Fitting a nanobody to a bacterial cyclic phosphodiesterase-like protein

A surface rich in charged and polar side chains is comfortable in water, and a binder has to compensate for the water it displaces. That is the problem at this site on a bacterial cyclic phosphodiesterase-like protein, where helices carrying glutamate, lysine and glutamine lie beside an exposed beta strand, with a few leucines in between.

The target sequence: MTKETYSIWLQNSVHNKKIYDLIKRYASEENKDFFSPHVTLVSNINSEEKALKILQKLSDNKSSVIFDKVSTGDTYFQKLYLESSDNTYFFECVSKIEGWPSLWVPHLSLSYGDELPKSFDLGELNELIPITISFDTLSLYKTGPKVSEWKEITTLRLN

The starting nanobody: QVQLVESGGGLVQPGGSLRLSCAASGSVSSIVVIGWYRQAPGEQRESVASMIRGTYIDYADSVKGRFTISRDNAKNTVALQMNSLKPEDTAVYYCHALHREGRYLDAYWGQGTQVTVSS

Predicted starting complex, target first:
Amino acid sequence: MTKETYSIWLQNSVHNKKIYDLIKRYASEENKDFFSPHVTLVSNINSEEKALKILQKLSDNKSSVIFDKVSTGDTYFQKLYLESSDNTYFFECVSKIEGWPSLWVPHLSLSYGDELPKSFDLGELNELIPITISFDTLSLYKTGPKVSEWKEITTLRLN
Amino acid sequence: QVQLVESGGGLVQPGGSLRLSCAASGSVSSIVVIGWYRQAPGEQRESVASMIRGTYIDYADSVKGRFTISRDNAKNTVALQMNSLKPEDTAVYYCHALHREGRYLDAYWGQGTQVTVSS
């Protein structure tokens, strides 16, 4: 991605320590930038005004989600991540946005990159799950190709 | 802190018009979104019209061409001109604002004003 855009993330006012420490460990070991734990609800928004429009239409309920699957992928920003077998909450969050893709699969990234982190160990990660993550904020981020330049613009606290 | 007070609701026949007004007070310089939601009995509250950063206007598809949101140049008020009203527009209309203080965004709501479209 060569252009900065906006994204809306489900996040936590208090991060799960195991998830936070794992993301930090992988980033440090791979000599890459840390990124805050999140589930992206909407991405590639081309102005802050459009992002605020979308944000006001998202569900403002907080909830907890059980992540119970470790997955790997073929793209830089979807490389090693957690998924849930029950995505009802995430789909409810976006239910009022027209044209939302029905095939979207919510995920919580642990590491970015062209390859899996060298210390990746499926056994270790399988012992981490199932893990319950509480989501109580919606954050608006300005993002671009460099993770170190990602900037939180504002955060809405959920009910 | 922001306070929002709606006025202008009432009873009107189909095809009629109403103009709602929302007066904002308190820390109004940090309002980044202001607009109107409505809630009919037994339904979820839905966005009707919003003004984002004073320049970007959004309307629900069901009201486009009939409703117009505007800001009074006397400032701190936002109006909703509702024309060609239909029975399905019957709802409590709420003024809503997103207020930014530091890194946080907080939602504020008015008490609501009833609009009833009935013959």

All structures and binding outcomes here come from computer prediction, and none has been measured. Residues are numbered sequentially along each chain, without an antibody numbering scheme.

At the start, the binder's CDR2 loop lies against the target helix spanning E48 to K57, while its CDR3 loop runs along the target strand from E152 to R157. Each variant mutates the binder and is compared with the parent sequence, meaning the best design so far.

Q: What's the predicted binding outcome of H96R?

A: An improvement. At the base of CDR3, histidine has no steady contact with the target, whereas arginine hydrogen bonds to target Q56, probably thanks to its longer reach. Binder S50 gives up its own bond to that glutamine, and binder L105 gains a backbone hydrogen bond with target R157. H96R joins the parent sequence.

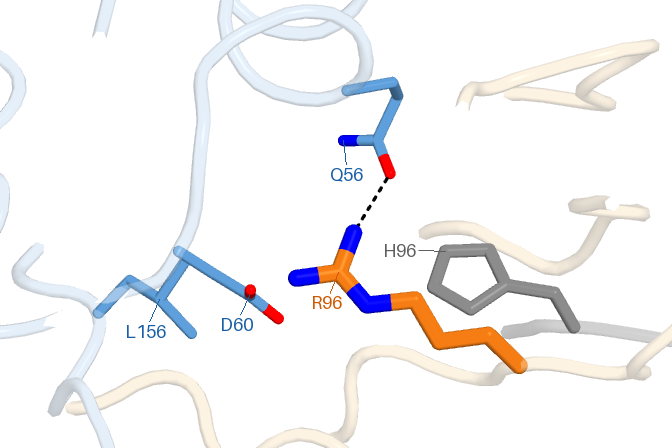
H96R with target Q56, D60 and L156, showing the old side chain in gray, the new one in orange and target residues in blue. These views use one predicted model apiece and draw its polar contacts as dashes; some don't hold up in repeat predictions, and the text doesn't count them.

Q: Is this binder improved by R103M?

A: It appears not; predicted binding hardly changes. This CDR3 position loses its salt bridge to target E152, but methionine still rests against that glutamate, and the backbone bonds to target T154 and T155 survive. The charge seems dispensable.

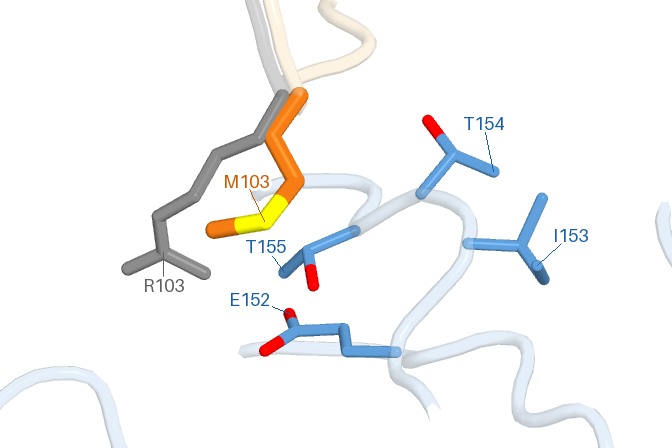
R103M beside target E152, I153, T154 and T155.

Q: In the computational model, does R96N tighten or loosen the complex?

A: Neither; it holds about as well. Asparagine keeps the hydrogen bond to target Q56 and also nestles against it, suggesting that a polar partner for this glutamine matters more than length or charge. The parent sequence keeps R96.

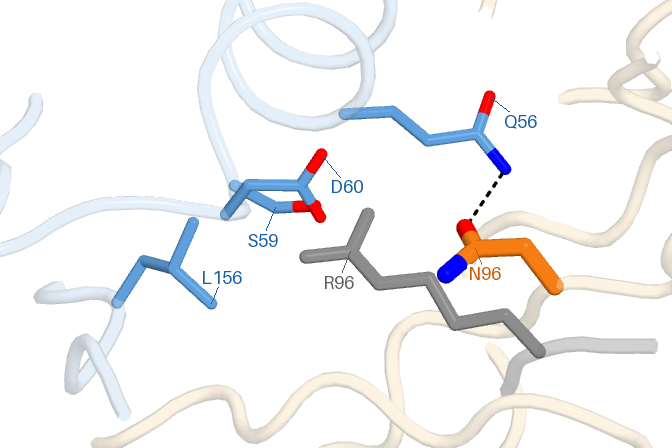
R96N with target Q56, S59, D60 and L156.

Q: Does R103G cost us anything in predicted binding?

A: Yes, some is lost. Glycine preserves the backbone bonds but gives up both the salt bridge and the packing with target E152. Since methionine is tolerated, the likely cause is lost side-chain contact or a floppier loop.

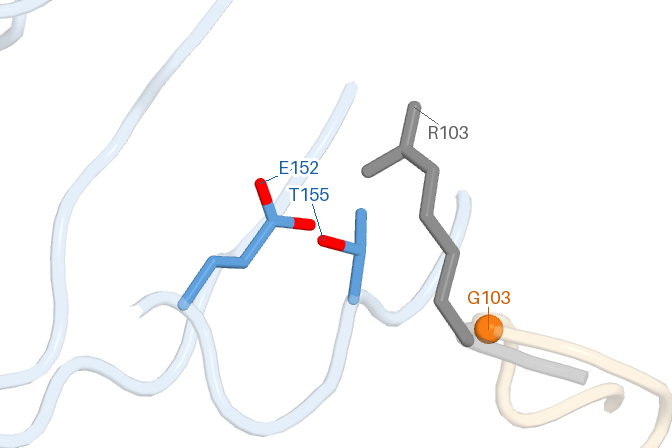
R103G near target E152 and T155.

Q: Would the S50D+R96Y variant hurt the binder's modelled grip?

A: Yes, it would weaken it greatly. In CDR2, aspartate replaces a serine that only grazes target Q56, adding a hydrogen bond there and a salt bridge to target K53. Tyrosine touches target Q56 without arginine's hydrogen bond, and binder D58 loses its salt bridge to target K57. The new bonds may not repay the cost of burying a charge, but neither mutation can be blamed alone.

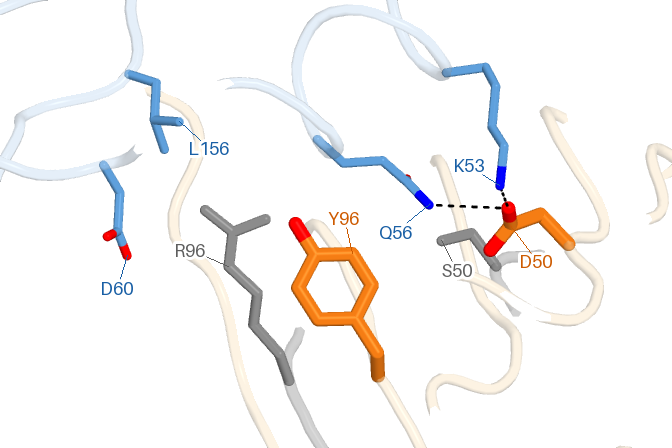
S50D+R96Y with target K53, Q56, D60 and L156.

Q: Which direction does predicted affinity move with R100K+L105V?

A: Sharply downward. Both arginine and lysine at binder position 100 make only glancing contact. Further along CDR3, valine keeps leucine's backbone bonds but no longer packs against target L156. That missing hydrophobic contact is a plausible cause, though the pair leaves it unproven.

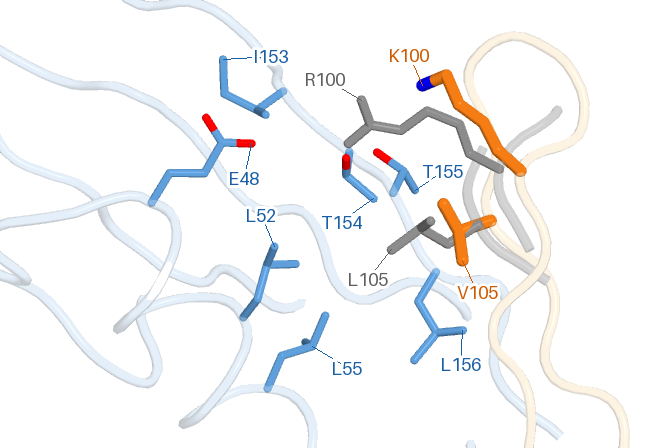
R100K+L105V among target residues including E48, I153, T154 and L156.

Q: What's the computed binding outcome of Y59W?

A: A reduction. Tyrosine and tryptophan at this CDR2 position both just brush target K57, so the contacts don't explain the loss.

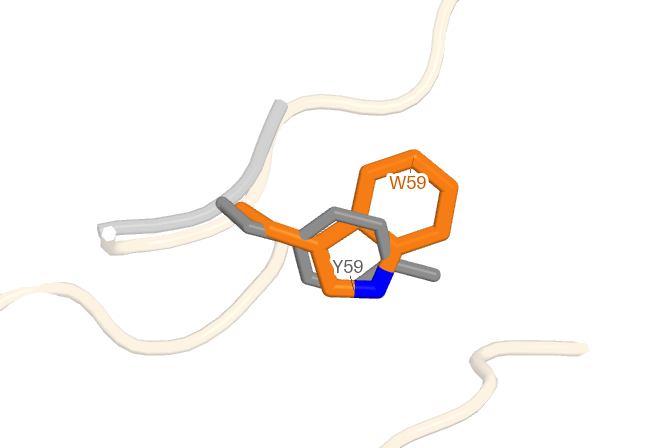
Y59W, with no target residue close enough to be drawn.

Q: Is this binder improved by Y56L?

A: It appears not; modelled binding stays about level. In CDR2, leucine keeps tyrosine's contact with target E49 and adds one with target K53, so the aromatic ring seems unnecessary. The parent sequence still carries only H96R.

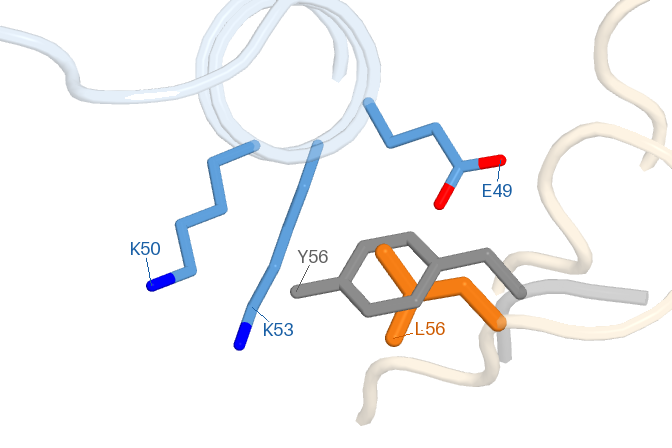
Y56L beside target E49, K50 and K53.

Q: In the model, does Y104L+D106W tighten or loosen the complex?

A: It loosens it. In CDR3, tyrosine lies against target T155 and R157, and aspartate forms a salt bridge with that same arginine. Leucine scarcely reaches the strand, tryptophan finds no stable partner, and binder L105 loses its backbone bond to target R157. Letting go of this arginine probably explains the pair's cost.

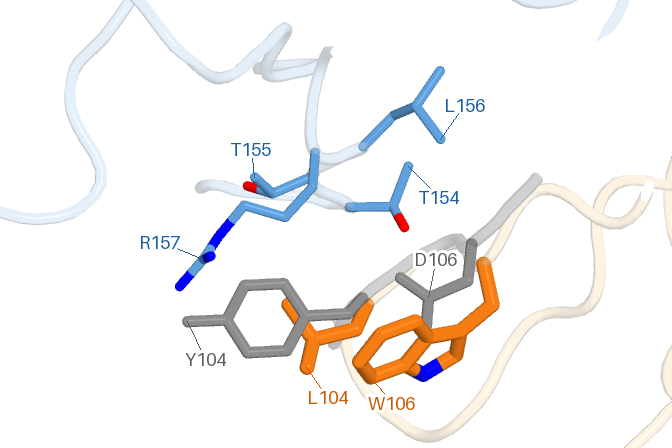
Y104L+D106W along target T154, T155, L156 and R157.

Q: Does L98N+R103K cost us anything in binding?

A: Yes, predicted binding falls. In CDR3, asparagine trades leucine's light contacts with target L55, Q56 and L156 for a hydrogen bond to that glutamine, while lysine retains the salt bridge to target E152. Binder L105 loses its packing with target L156 and its backbone bond to target R157. A polar group may unsettle this leucine cluster, although lysine could also contribute.

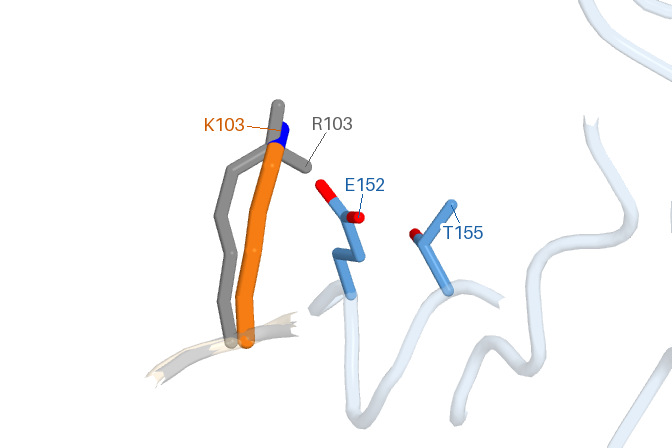
The R103K mutation with target E152 and T155.

Q: Would the L105G variant hurt the binder's grip?

A: Yes, it is predicted to weaken it severely. Leucine sits against target T154 and L156 while its backbone pairs with target T155 and R157. With glycine, the binder cannot be placed reliably, so there are no new contacts to interpret. The side chain may be what holds this stretch against the strand.

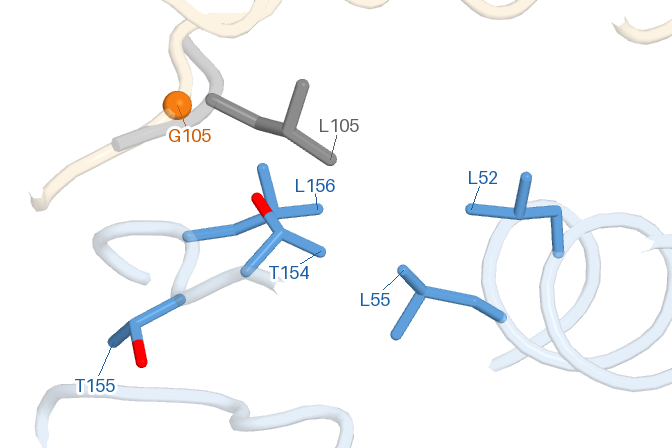
L105G with target L52, L55, T154, T155 and L156.

Q: Which direction does computed affinity move with Y56L+Y104F?

A: Upward. Leucine again contacts target E49 and K53, and phenylalanine keeps tyrosine's contacts with target T155 and R157. Because Y56L alone is neutral on the same parent sequence, the gain points to Y104F, at least in this pairing. The contacts show no clear reason, though a ring without a hydroxyl may be easier to bury. Both mutations are carried forward.

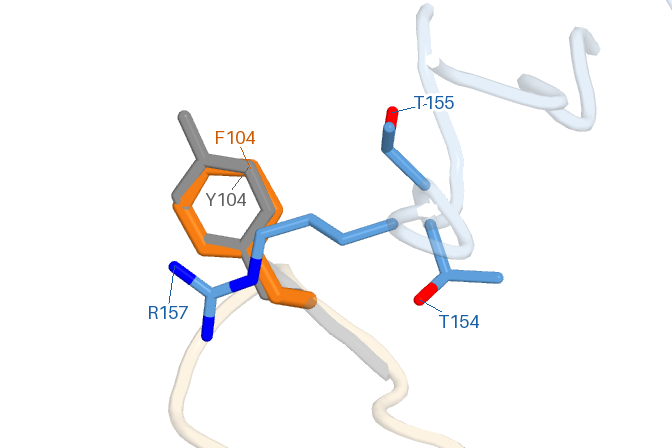
The Y104F mutation beside target T154, T155 and R157.

Q: What's the predicted binding outcome of L105F?

A: A reduction. Phenylalanine keeps leucine's packing and also reaches target L52 and L55, but its backbone bond to target R157 disappears, as does the salt bridge from binder D58 to target K53. The larger ring may push the paired strands apart.

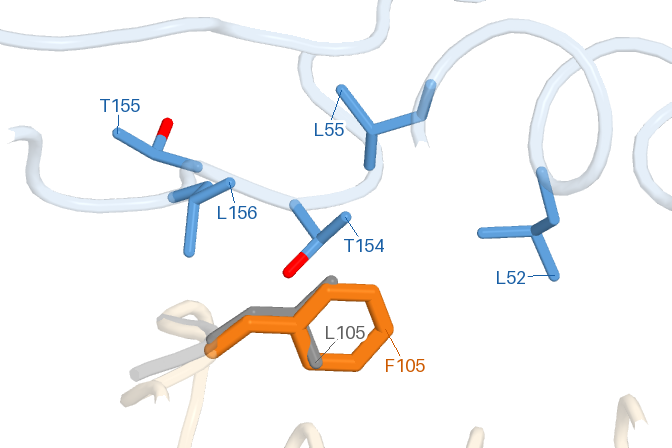
L105F among target L52, L55, T154, T155 and L156.

Q: Is this binder improved by R103I+A107Y?

A: It appears not; predicted binding is much the same. Isoleucine exchanges the salt bridge to target E152 for packing with target I153 and T155. Later in CDR3, tyrosine meets target D60 and L156, where alanine only skims the latter, but binder R96 loses a salt bridge to target D60. Gains and losses may cancel, and neither mutation is kept.

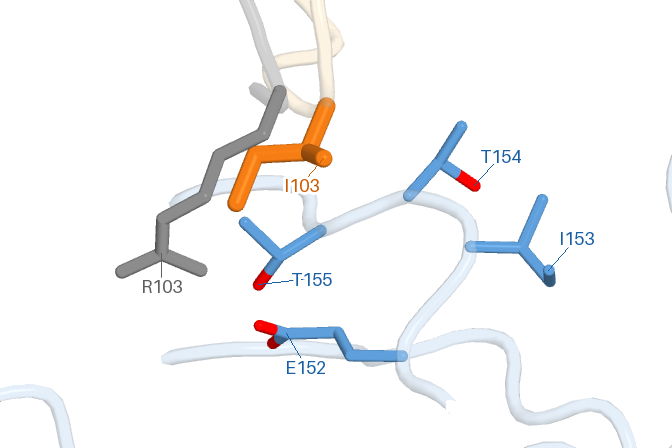
The R103I mutation with target E152, I153, T154 and T155.

Q: In the model, does D58T+L105I tighten or loosen the complex?

A: It loosens it considerably. In CDR2, threonine still touches target K53 but cannot replace aspartate's salt bridges to target K53 and K57. Isoleucine retains leucine's contacts. Lost charge pairing is the visible suspect, though isoleucine's different branching may matter too.

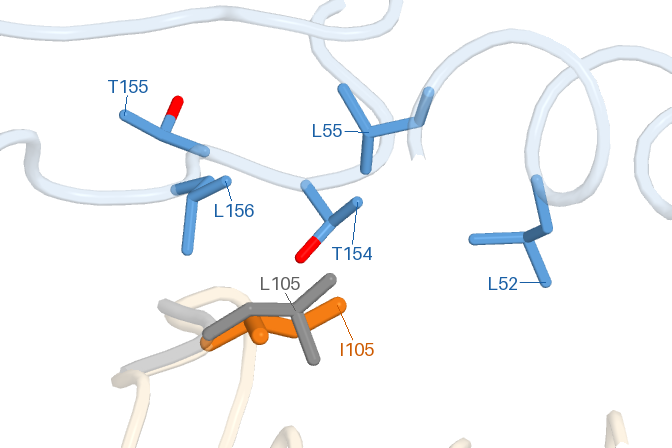
The L105I mutation with target L52, L55, T154, T155 and L156.

Q: Does V33H cost us anything in predicted binding?

A: No, it brings a gain. Like valine, histidine at this CDR1 position leans on target Q56. Binder S50 and I52 now close around that glutamine too, and binder S47 meets target K57. A snugger fit on the helix may outweigh the loss of binder R103's backbone bonds and binder D58's salt bridge to target K53. V33H is kept.

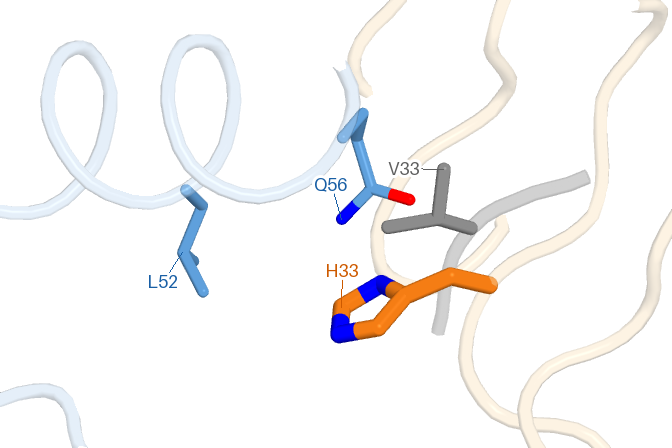
V33H beside target L52 and Q56.

The best design overall is V33H+Y56L+H96R+Y104F. It is predicted to bind far better than the starting nanobody, and its interface is modelled with confidence.

Its sequence: QVQLVESGGGLVQPGGSLRLSCAASGSVSSIVHIGWYRQAPGEQRESVASMIRGTLIDYADSVKGRFTISRDNAKNTVALQMNSLKPEDTAVYYCRALHREGRFLDAYWGQGTQVTVSS

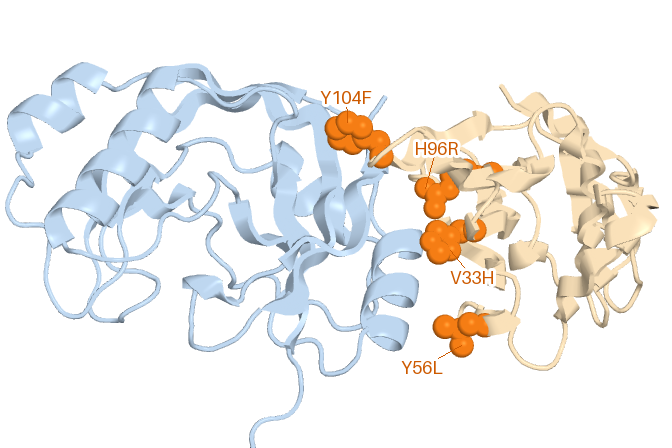
The whole final complex, with the target in pale blue, the binder in pale orange and side chains that differ from the start as orange spheres.

So what does this target want? Along its strand, the predictions favor backbone pairing supported by well-fitted side chains. Binder position 105 prefers leucine against target L156: glycine and phenylalanine each do worse alone, as do valine and isoleucine in double variants. On either side, the favored residues are an aromatic ring at 104, preferably phenylalanine, and aspartate at 106, both engaging target R157. Binder position 103 can do without its charge but seems to need a side chain.

Along the helix, the predictions favor surrounding target Q56, with histidine at binder position 33 and a hydrogen-bonding arginine or asparagine at 96. Binder position 56 accepts leucine or tyrosine. Double variants suggest, less firmly, keeping binder D58 acidic beside the target's lysines and binder L98 hydrophobic.

The changes to avoid are glycine in the strand-pairing stretch of CDR3, tryptophan at binder position 59, the S50D+R96Y pair, and mutations that give up the hold on target R157. In these predictions, an extra hydrogen bond or a bigger side chain is no guarantee of a gain, so each is best judged by what happens to the contacts around it.